# Side-chain recognition between a minibinder and a heavy metal resistance protein

The target is a heavy metal resistance protein from Alphaproteobacteria, or possibly one domain of it.

Target sequence: MIQSARTYLLVSFLLATLAGTVAAWSTTTYFASRVQEPSLHQMIHRDLRLTSQQSAQVAEIEARYSAQRQRRENEMRAANARLAASIETDRQLSAEVQAAIEDFHLAMGELQMETIRYVFEIRETLTPEQQTRFDATVTAYLTEQEL

Starting binder, 85 residues: SEDAEKLKEILAAAIHSPEVLERAVSRVSRFLDRAEEEDRALAGIKPEPERAERRERVERAARRMVIAAIRASQLEEYRVIARVQ

The site is largely helical. The binder's first helix lies against target I87, L93, V97 and I101, while its third runs from target R91, past N80 and M108, to T115 and Y141.

All structures and binding outcomes here come from computation, and none has been measured. Each design is compared with the parent sequence, the best so far, and its changes are carried forward only if it is predicted to bind better.

## 1. R to W at position 63 and V to W at position 66

On the binder's third helix, R63 lies against target I87, E88 and R91, forming a salt bridge with E88, while V66 grazes I87. Together, the changes hurt predicted binding. No reliable pose emerges. Two bulky rings may crowd the site, but neither can be blamed alone.

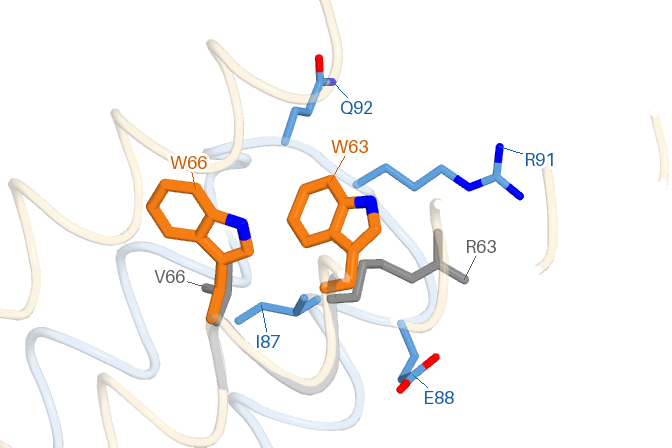
R to W at position 63 and V to W at position 66, with old side chains gray, new ones orange, and target I87, E88, R91 and Q92 blue. These views use one predicted model apiece and draw its polar contacts as dashes; the text goes by what most predictions agree on, which may be fewer bonds.

## 2. Q to T at position 74

Binder Q74, in the third helix, hydrogen-bonds to target N80 and rests against F104. Introducing threonine lowers predicted affinity. The binder's placement becomes uncertain, perhaps because the shorter side chain cannot reach those partners.

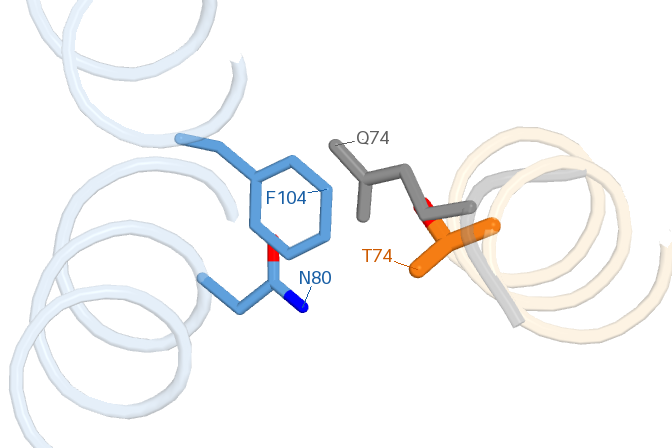
Q to T at position 74, beside target N80 and F104.

## 3. I to P at position 67

Binder I67 makes nonpolar contact with target A84 and I87. With proline, the binder is expected to grip worse. The model settles on no pose. Proline lacks a backbone amide hydrogen and probably disturbs the third helix.

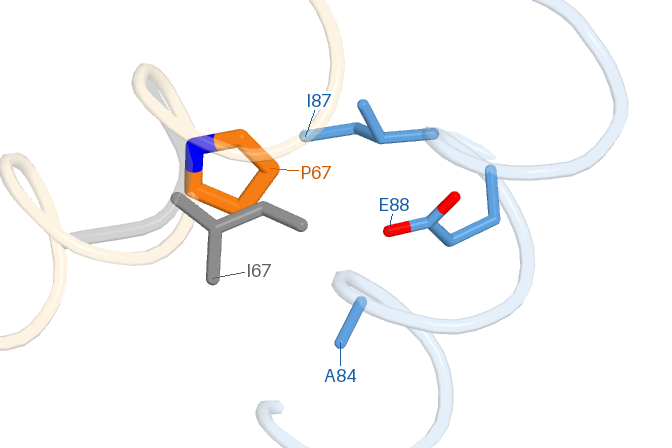
I to P at position 67, near target A84, I87 and E88.

## 4. V to Y at position 66

Binder V66 only brushes target I87. Per the model, binding after this change moves downward. No dependable pose shows why, but this result and design 1 both fit a position with little room for an aromatic ring.

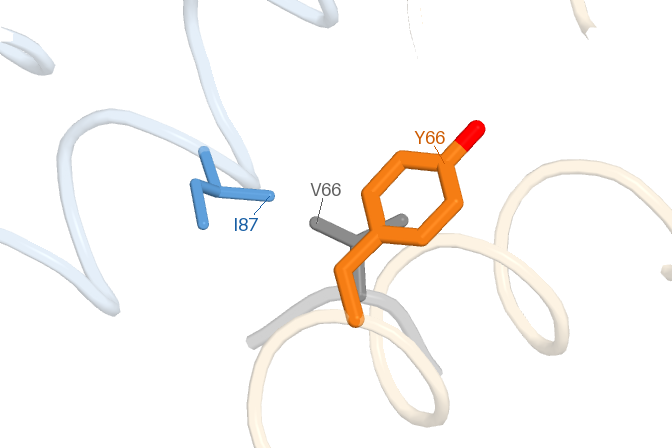
V to Y at position 66, beside target I87.

## 5. V to P at position 84

Binder V84, at the end of the third helix, sits against target L40, T115 and Y118. Proline here hurts predicted binding. The complex is left poorly defined, possibly because proline's ring distorts the backbone that presents this residue.

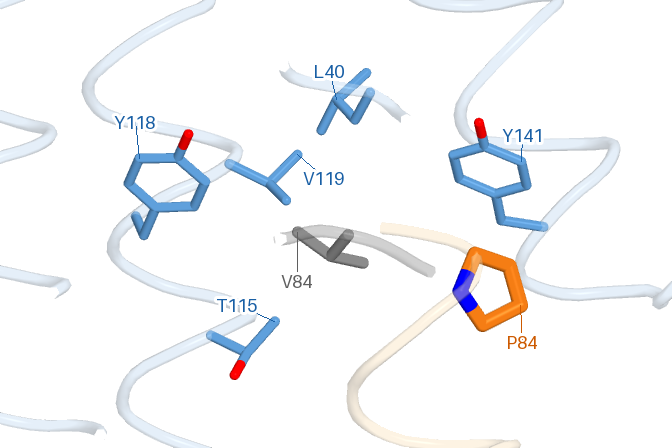
V to P at position 84, among target L40, T115, Y118, V119 and Y141.

## 6. A to T at position 13 and Q to V at position 74

Binder A13, in the first helix, touches target L93, and binder Q74 engages target N80 and F104. Introducing both changes lowers computed affinity. No convincing pose remains. Valine's side chain cannot hydrogen-bond, which makes position 74 a suspect, though its effect is not isolated.

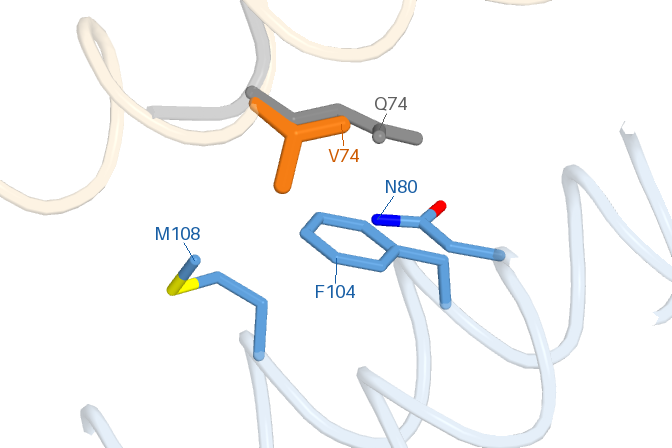
Q to V at position 74, with target N80, F104 and M108.

## 7. Q to Y at position 74

This design replaces only binder Q74, the partner of target N80 and F104. With tyrosine, the modelled grip is worse. The pose is again uncertain. Since smaller and larger replacements both lose, glutamine's reach and flexible, amide-tipped shape probably matter.

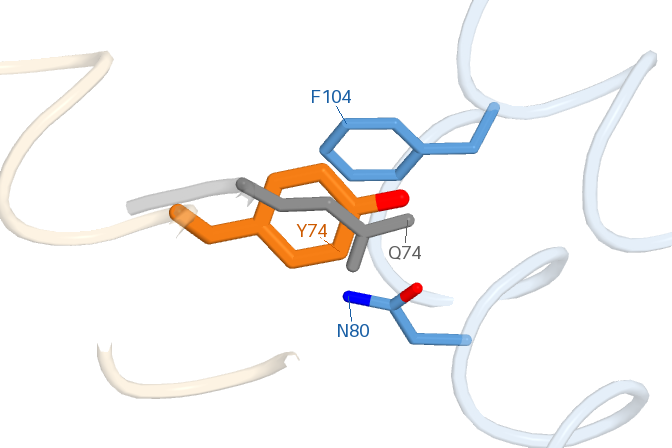
Q to Y at position 74, beside target N80 and F104.

## 8. E to S at position 59

Binder E59, in the third helix, forms a salt bridge with target R91. Per the model, binding after the change moves upward, and S59 joins the parent sequence. Serine makes no consistent target contact, and the bridge from binder R63 to target E88 also disappears. These losses do not explain the gain.

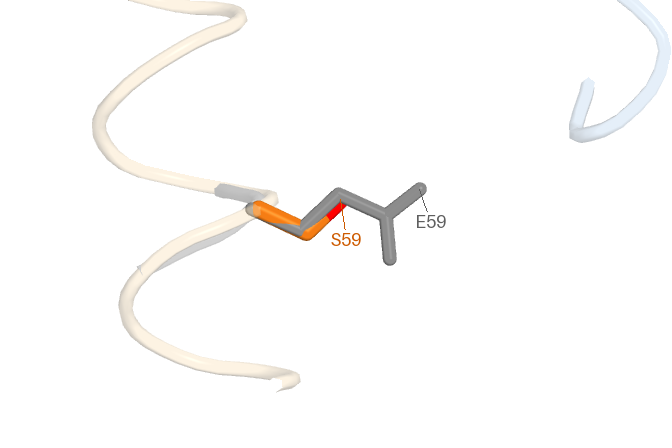
E to S at position 59, with no target residue near enough to be drawn.

## 9. Y to F at position 78

Binder Y78, in the third helix, hydrogen-bonds to target E73 and lies against E73, M76, M108 and L111. Removing its hydroxyl hurts predicted binding. Phenylalanine loses the hydrogen bond and the L111 contact, and the binder shifts. The hydroxyl probably holds the ring in register.

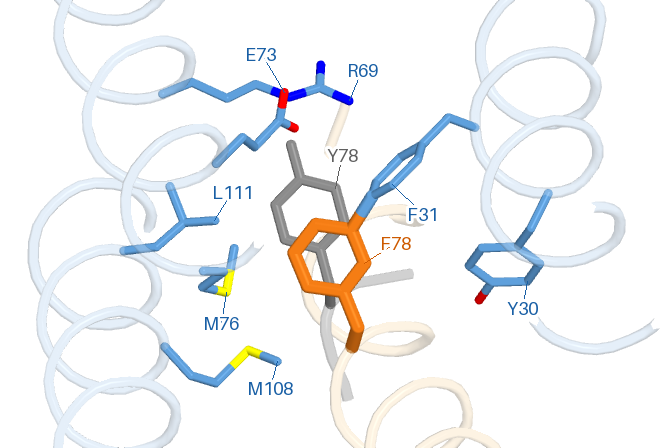
Y to F at position 78, among target E73, M76, M108 and L111.

## 10. A to T at position 14 and R to H at position 54

Binder A14, in the first helix, touches target I101 and makes a backbone hydrogen bond to H105. Binder R54, in the third, has no lasting target contact. Introducing the pair lowers predicted affinity. The binder moves, T14 only skims those two target residues, and H54 stays unengaged. Crowding by threonine's branch is plausible, but is not tested separately.

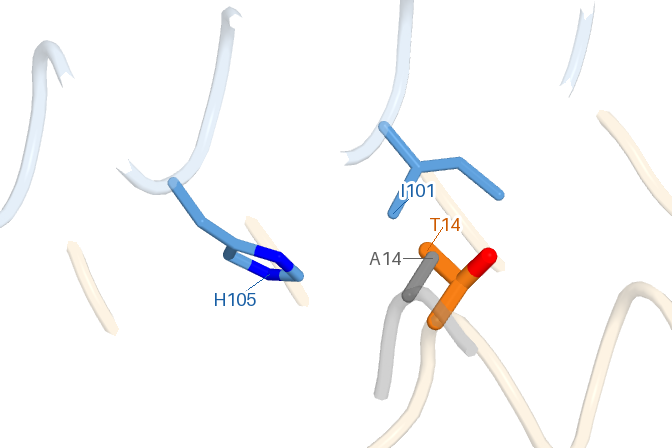
A to T at position 14, beside target I101 and H105.

## 11. I to L at position 10 and R to K at position 83

Binder I10, in the first helix, nestles among target I87, L93 and V97, while binder R83, in the third, forms a salt bridge with target E37. With both changes, the predicted grip is worse. L10 now meets target I87 and Q92. K83 lacks the bridge but touches target Y141 and forms a backbone hydrogen bond with L40. Either the lost nonpolar contacts or the lost charge pair could be responsible.

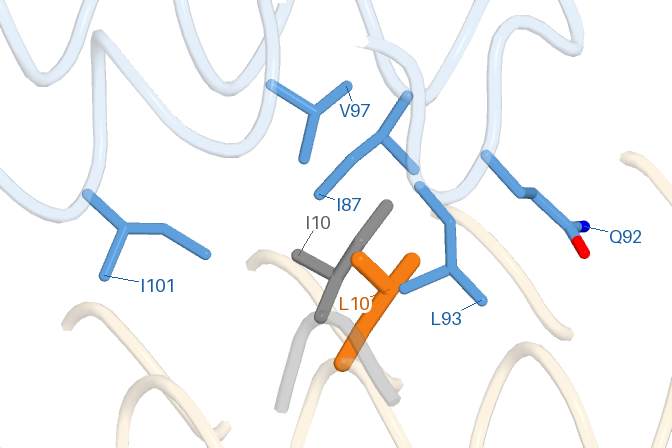
I to L at position 10, among target I87, Q92, L93 and V97.

## 12. A to R at position 14

Binder A14 sets its methyl group against target I101 and bonds through its backbone to H105. Per the model, binding after this change moves sharply downward. No reliable pose survives, suggesting that a long, charged side chain cannot fit against this close, nonpolar surface.

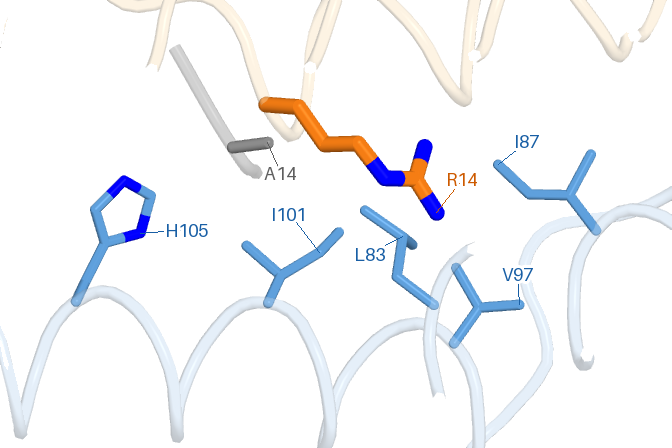
A to R at position 14, with target L83, I87, V97, I101 and H105.

## 13. V to L at position 84

In the current parent sequence, binder V84 contacts target T115 and L142. Leucine greatly helps predicted binding and is carried forward. It keeps T115 and meets target Y141 in place of L142. Its longer reach probably fits this largely nonpolar patch better, and it suits a helix better than valine or proline.

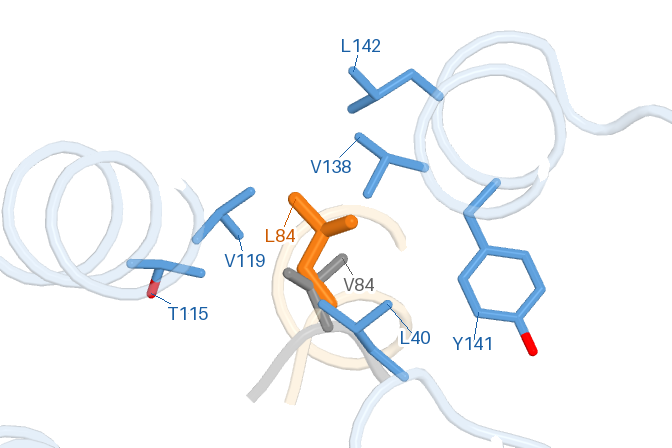
V to L at position 84, among target T115, V119, Y141 and L142.

## 14. I to L at position 10

Binder I10 now touches target I87, Q92, L93 and V97. Introducing leucine alone lowers computed affinity. The contacts are similar, with target R91 replacing Q92. Because the two side chains are isomers, the preference likely reflects where they branch.

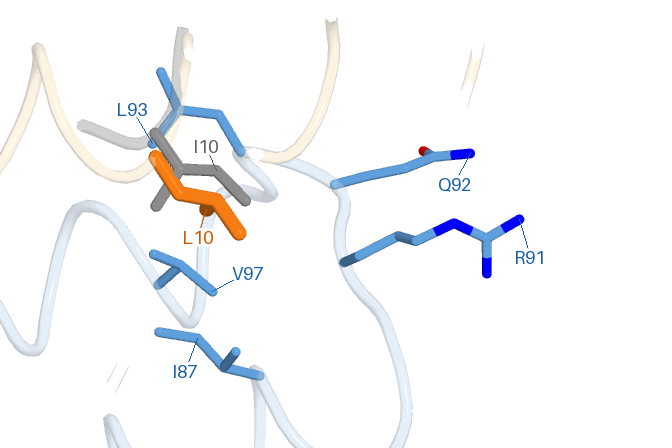
I to L at position 10, with target I87, R91, Q92, L93 and V97.

## 15. L to E at position 75 and Q to L at position 85

Binder L75, in the third helix, leans on target Y30, and the binder's terminal Q85 hydrogen-bonds to target Y65 and R69. With these changes, the expected grip is worse. E75 only grazes target A23, A24, S26 and T27, while L85 touches both of glutamine's partners without hydrogen bonds. Elsewhere, binder A14 and H16 gain hydrogen bonds to target H105, and binder L84 reaches target L40. Losses at either changed position may outweigh those gains.

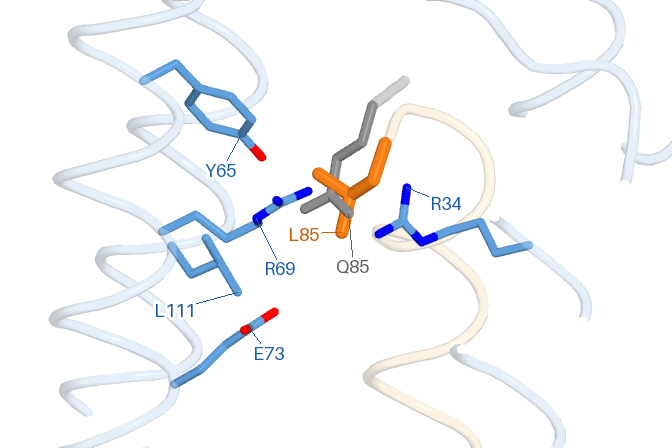
Q to L at position 85, near target R34, Y65 and R69.

## 16. I to S at position 81

Binder I81, in the third helix, fits against target M108, L111, Q112 and T115. Per the model, binding with serine moves downward. Only faint contacts with Q112 and T115 remain, so the small polar residue probably leaves a hydrophobic space unfilled.

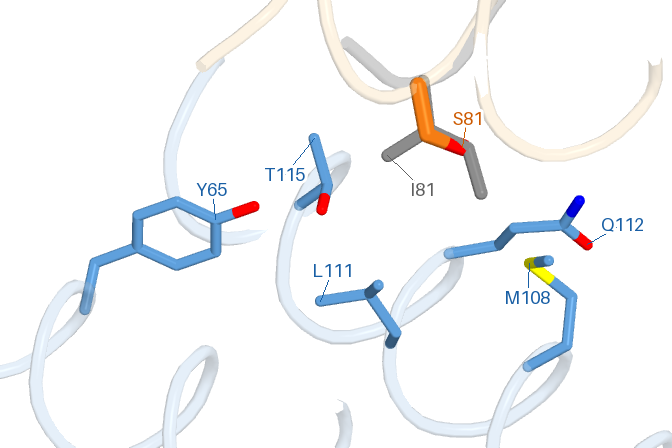
I to S at position 81, among target M108, L111, Q112 and T115.

## 17. D to L at position 3 and R to A at position 63

Binder D3, in the first helix, has no persistent target contact. Binder R63 touches target I87, E88 and the similarly charged R91, and hydrogen-bonds to the backbone of E88. The pair helps predicted binding, and both changes enter the parent sequence. L3 brushes target R91, A63 keeps only light contact with the three neighbours, and binder Y78 gains a hydrogen bond to target R34. Reduced repulsion from R91 may contribute, but neither change can be credited alone.

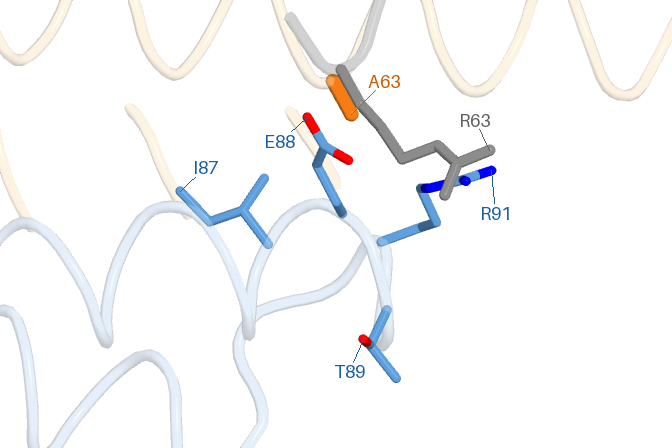
R to A at position 63, beside target I87, E88 and R91.

## 18. S to K at position 59

In this parent sequence, binder S59 hydrogen-bonds to target R91. Introducing lysine keeps predicted affinity about the same, so serine stays. K59 rests against R91, while binder Y78 loses its contacts with target Y30 and R34. The contacts do not explain why so little changes.

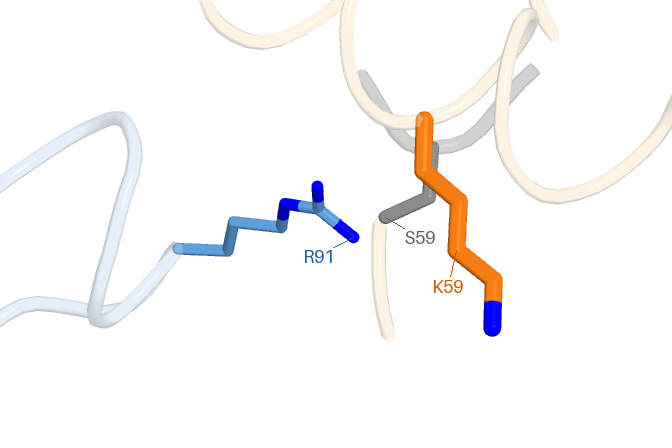
S to K at position 59, beside target R91.

## 19. A to V at position 13

Binder A13 touches target L93. With valine, the modelled grip is about the same, and alanine is retained. V13 reaches target I101 as well as L93, a gain perhaps offset by valine's weaker preference for helices.

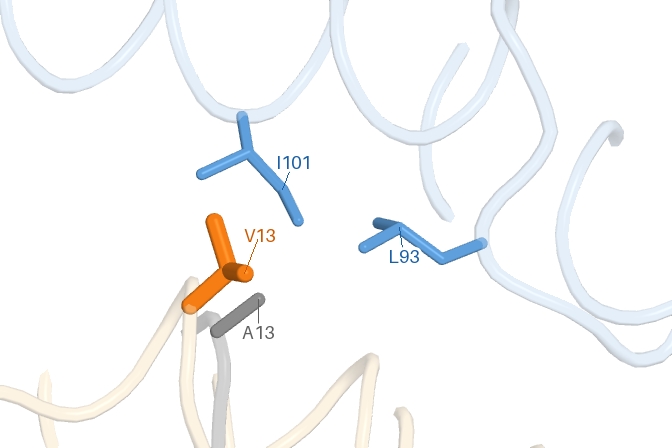
A to V at position 13, beside target L93 and I101.

## What the predictions favor

Design 17 is the best overall and is predicted to bind far better than the start. It carries D to L at position 3, E to S at position 59, R to A at position 63 and V to L at position 84.

Final sequence: SELAEKLKEILAAAIHSPEVLERAVSRVSRFLDRAEEEDRALAGIKPEPERAERRERVSRAAARMVIAAIRASQLEEYRVIARLQ

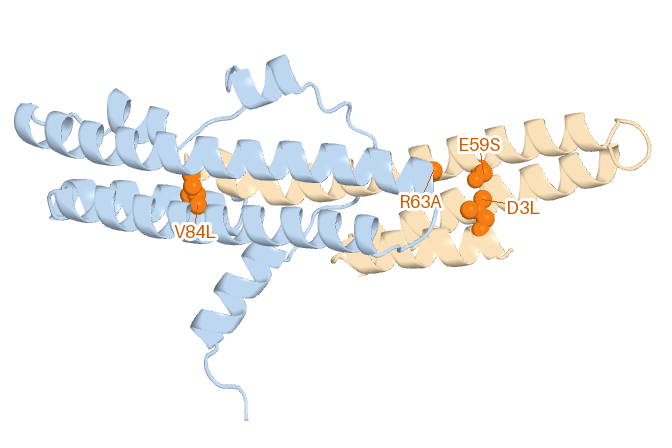
The final complex, with the target pale blue, the binder pale orange and the side chains that differ from the start as orange spheres.

The predictions favor closely fitted nonpolar side chains on two binder helices. The first helix calls for isoleucine at position 10, against target I87, L93 and V97, and a small alanine at 14, against target I101. The third calls for isoleucines at 67 and 81, and especially leucine at 84, against target T115 and Y141.

They also favor well-placed hydrogen bonds, from binder Q74 to target N80 and from binder Y78 to target E73. Support for binder L75, R83 and Q85 is less certain, resting on paired changes. Binder positions 13 and 59 tolerate some variation, and salt bridges from 59 and 63 appear dispensable.

The predictions argue against proline at binder positions 67 and 84, arginine at 14, an aromatic ring at 66, a small polar residue at 81, and even the conservative substitutions of leucine at 10 and phenylalanine at 78.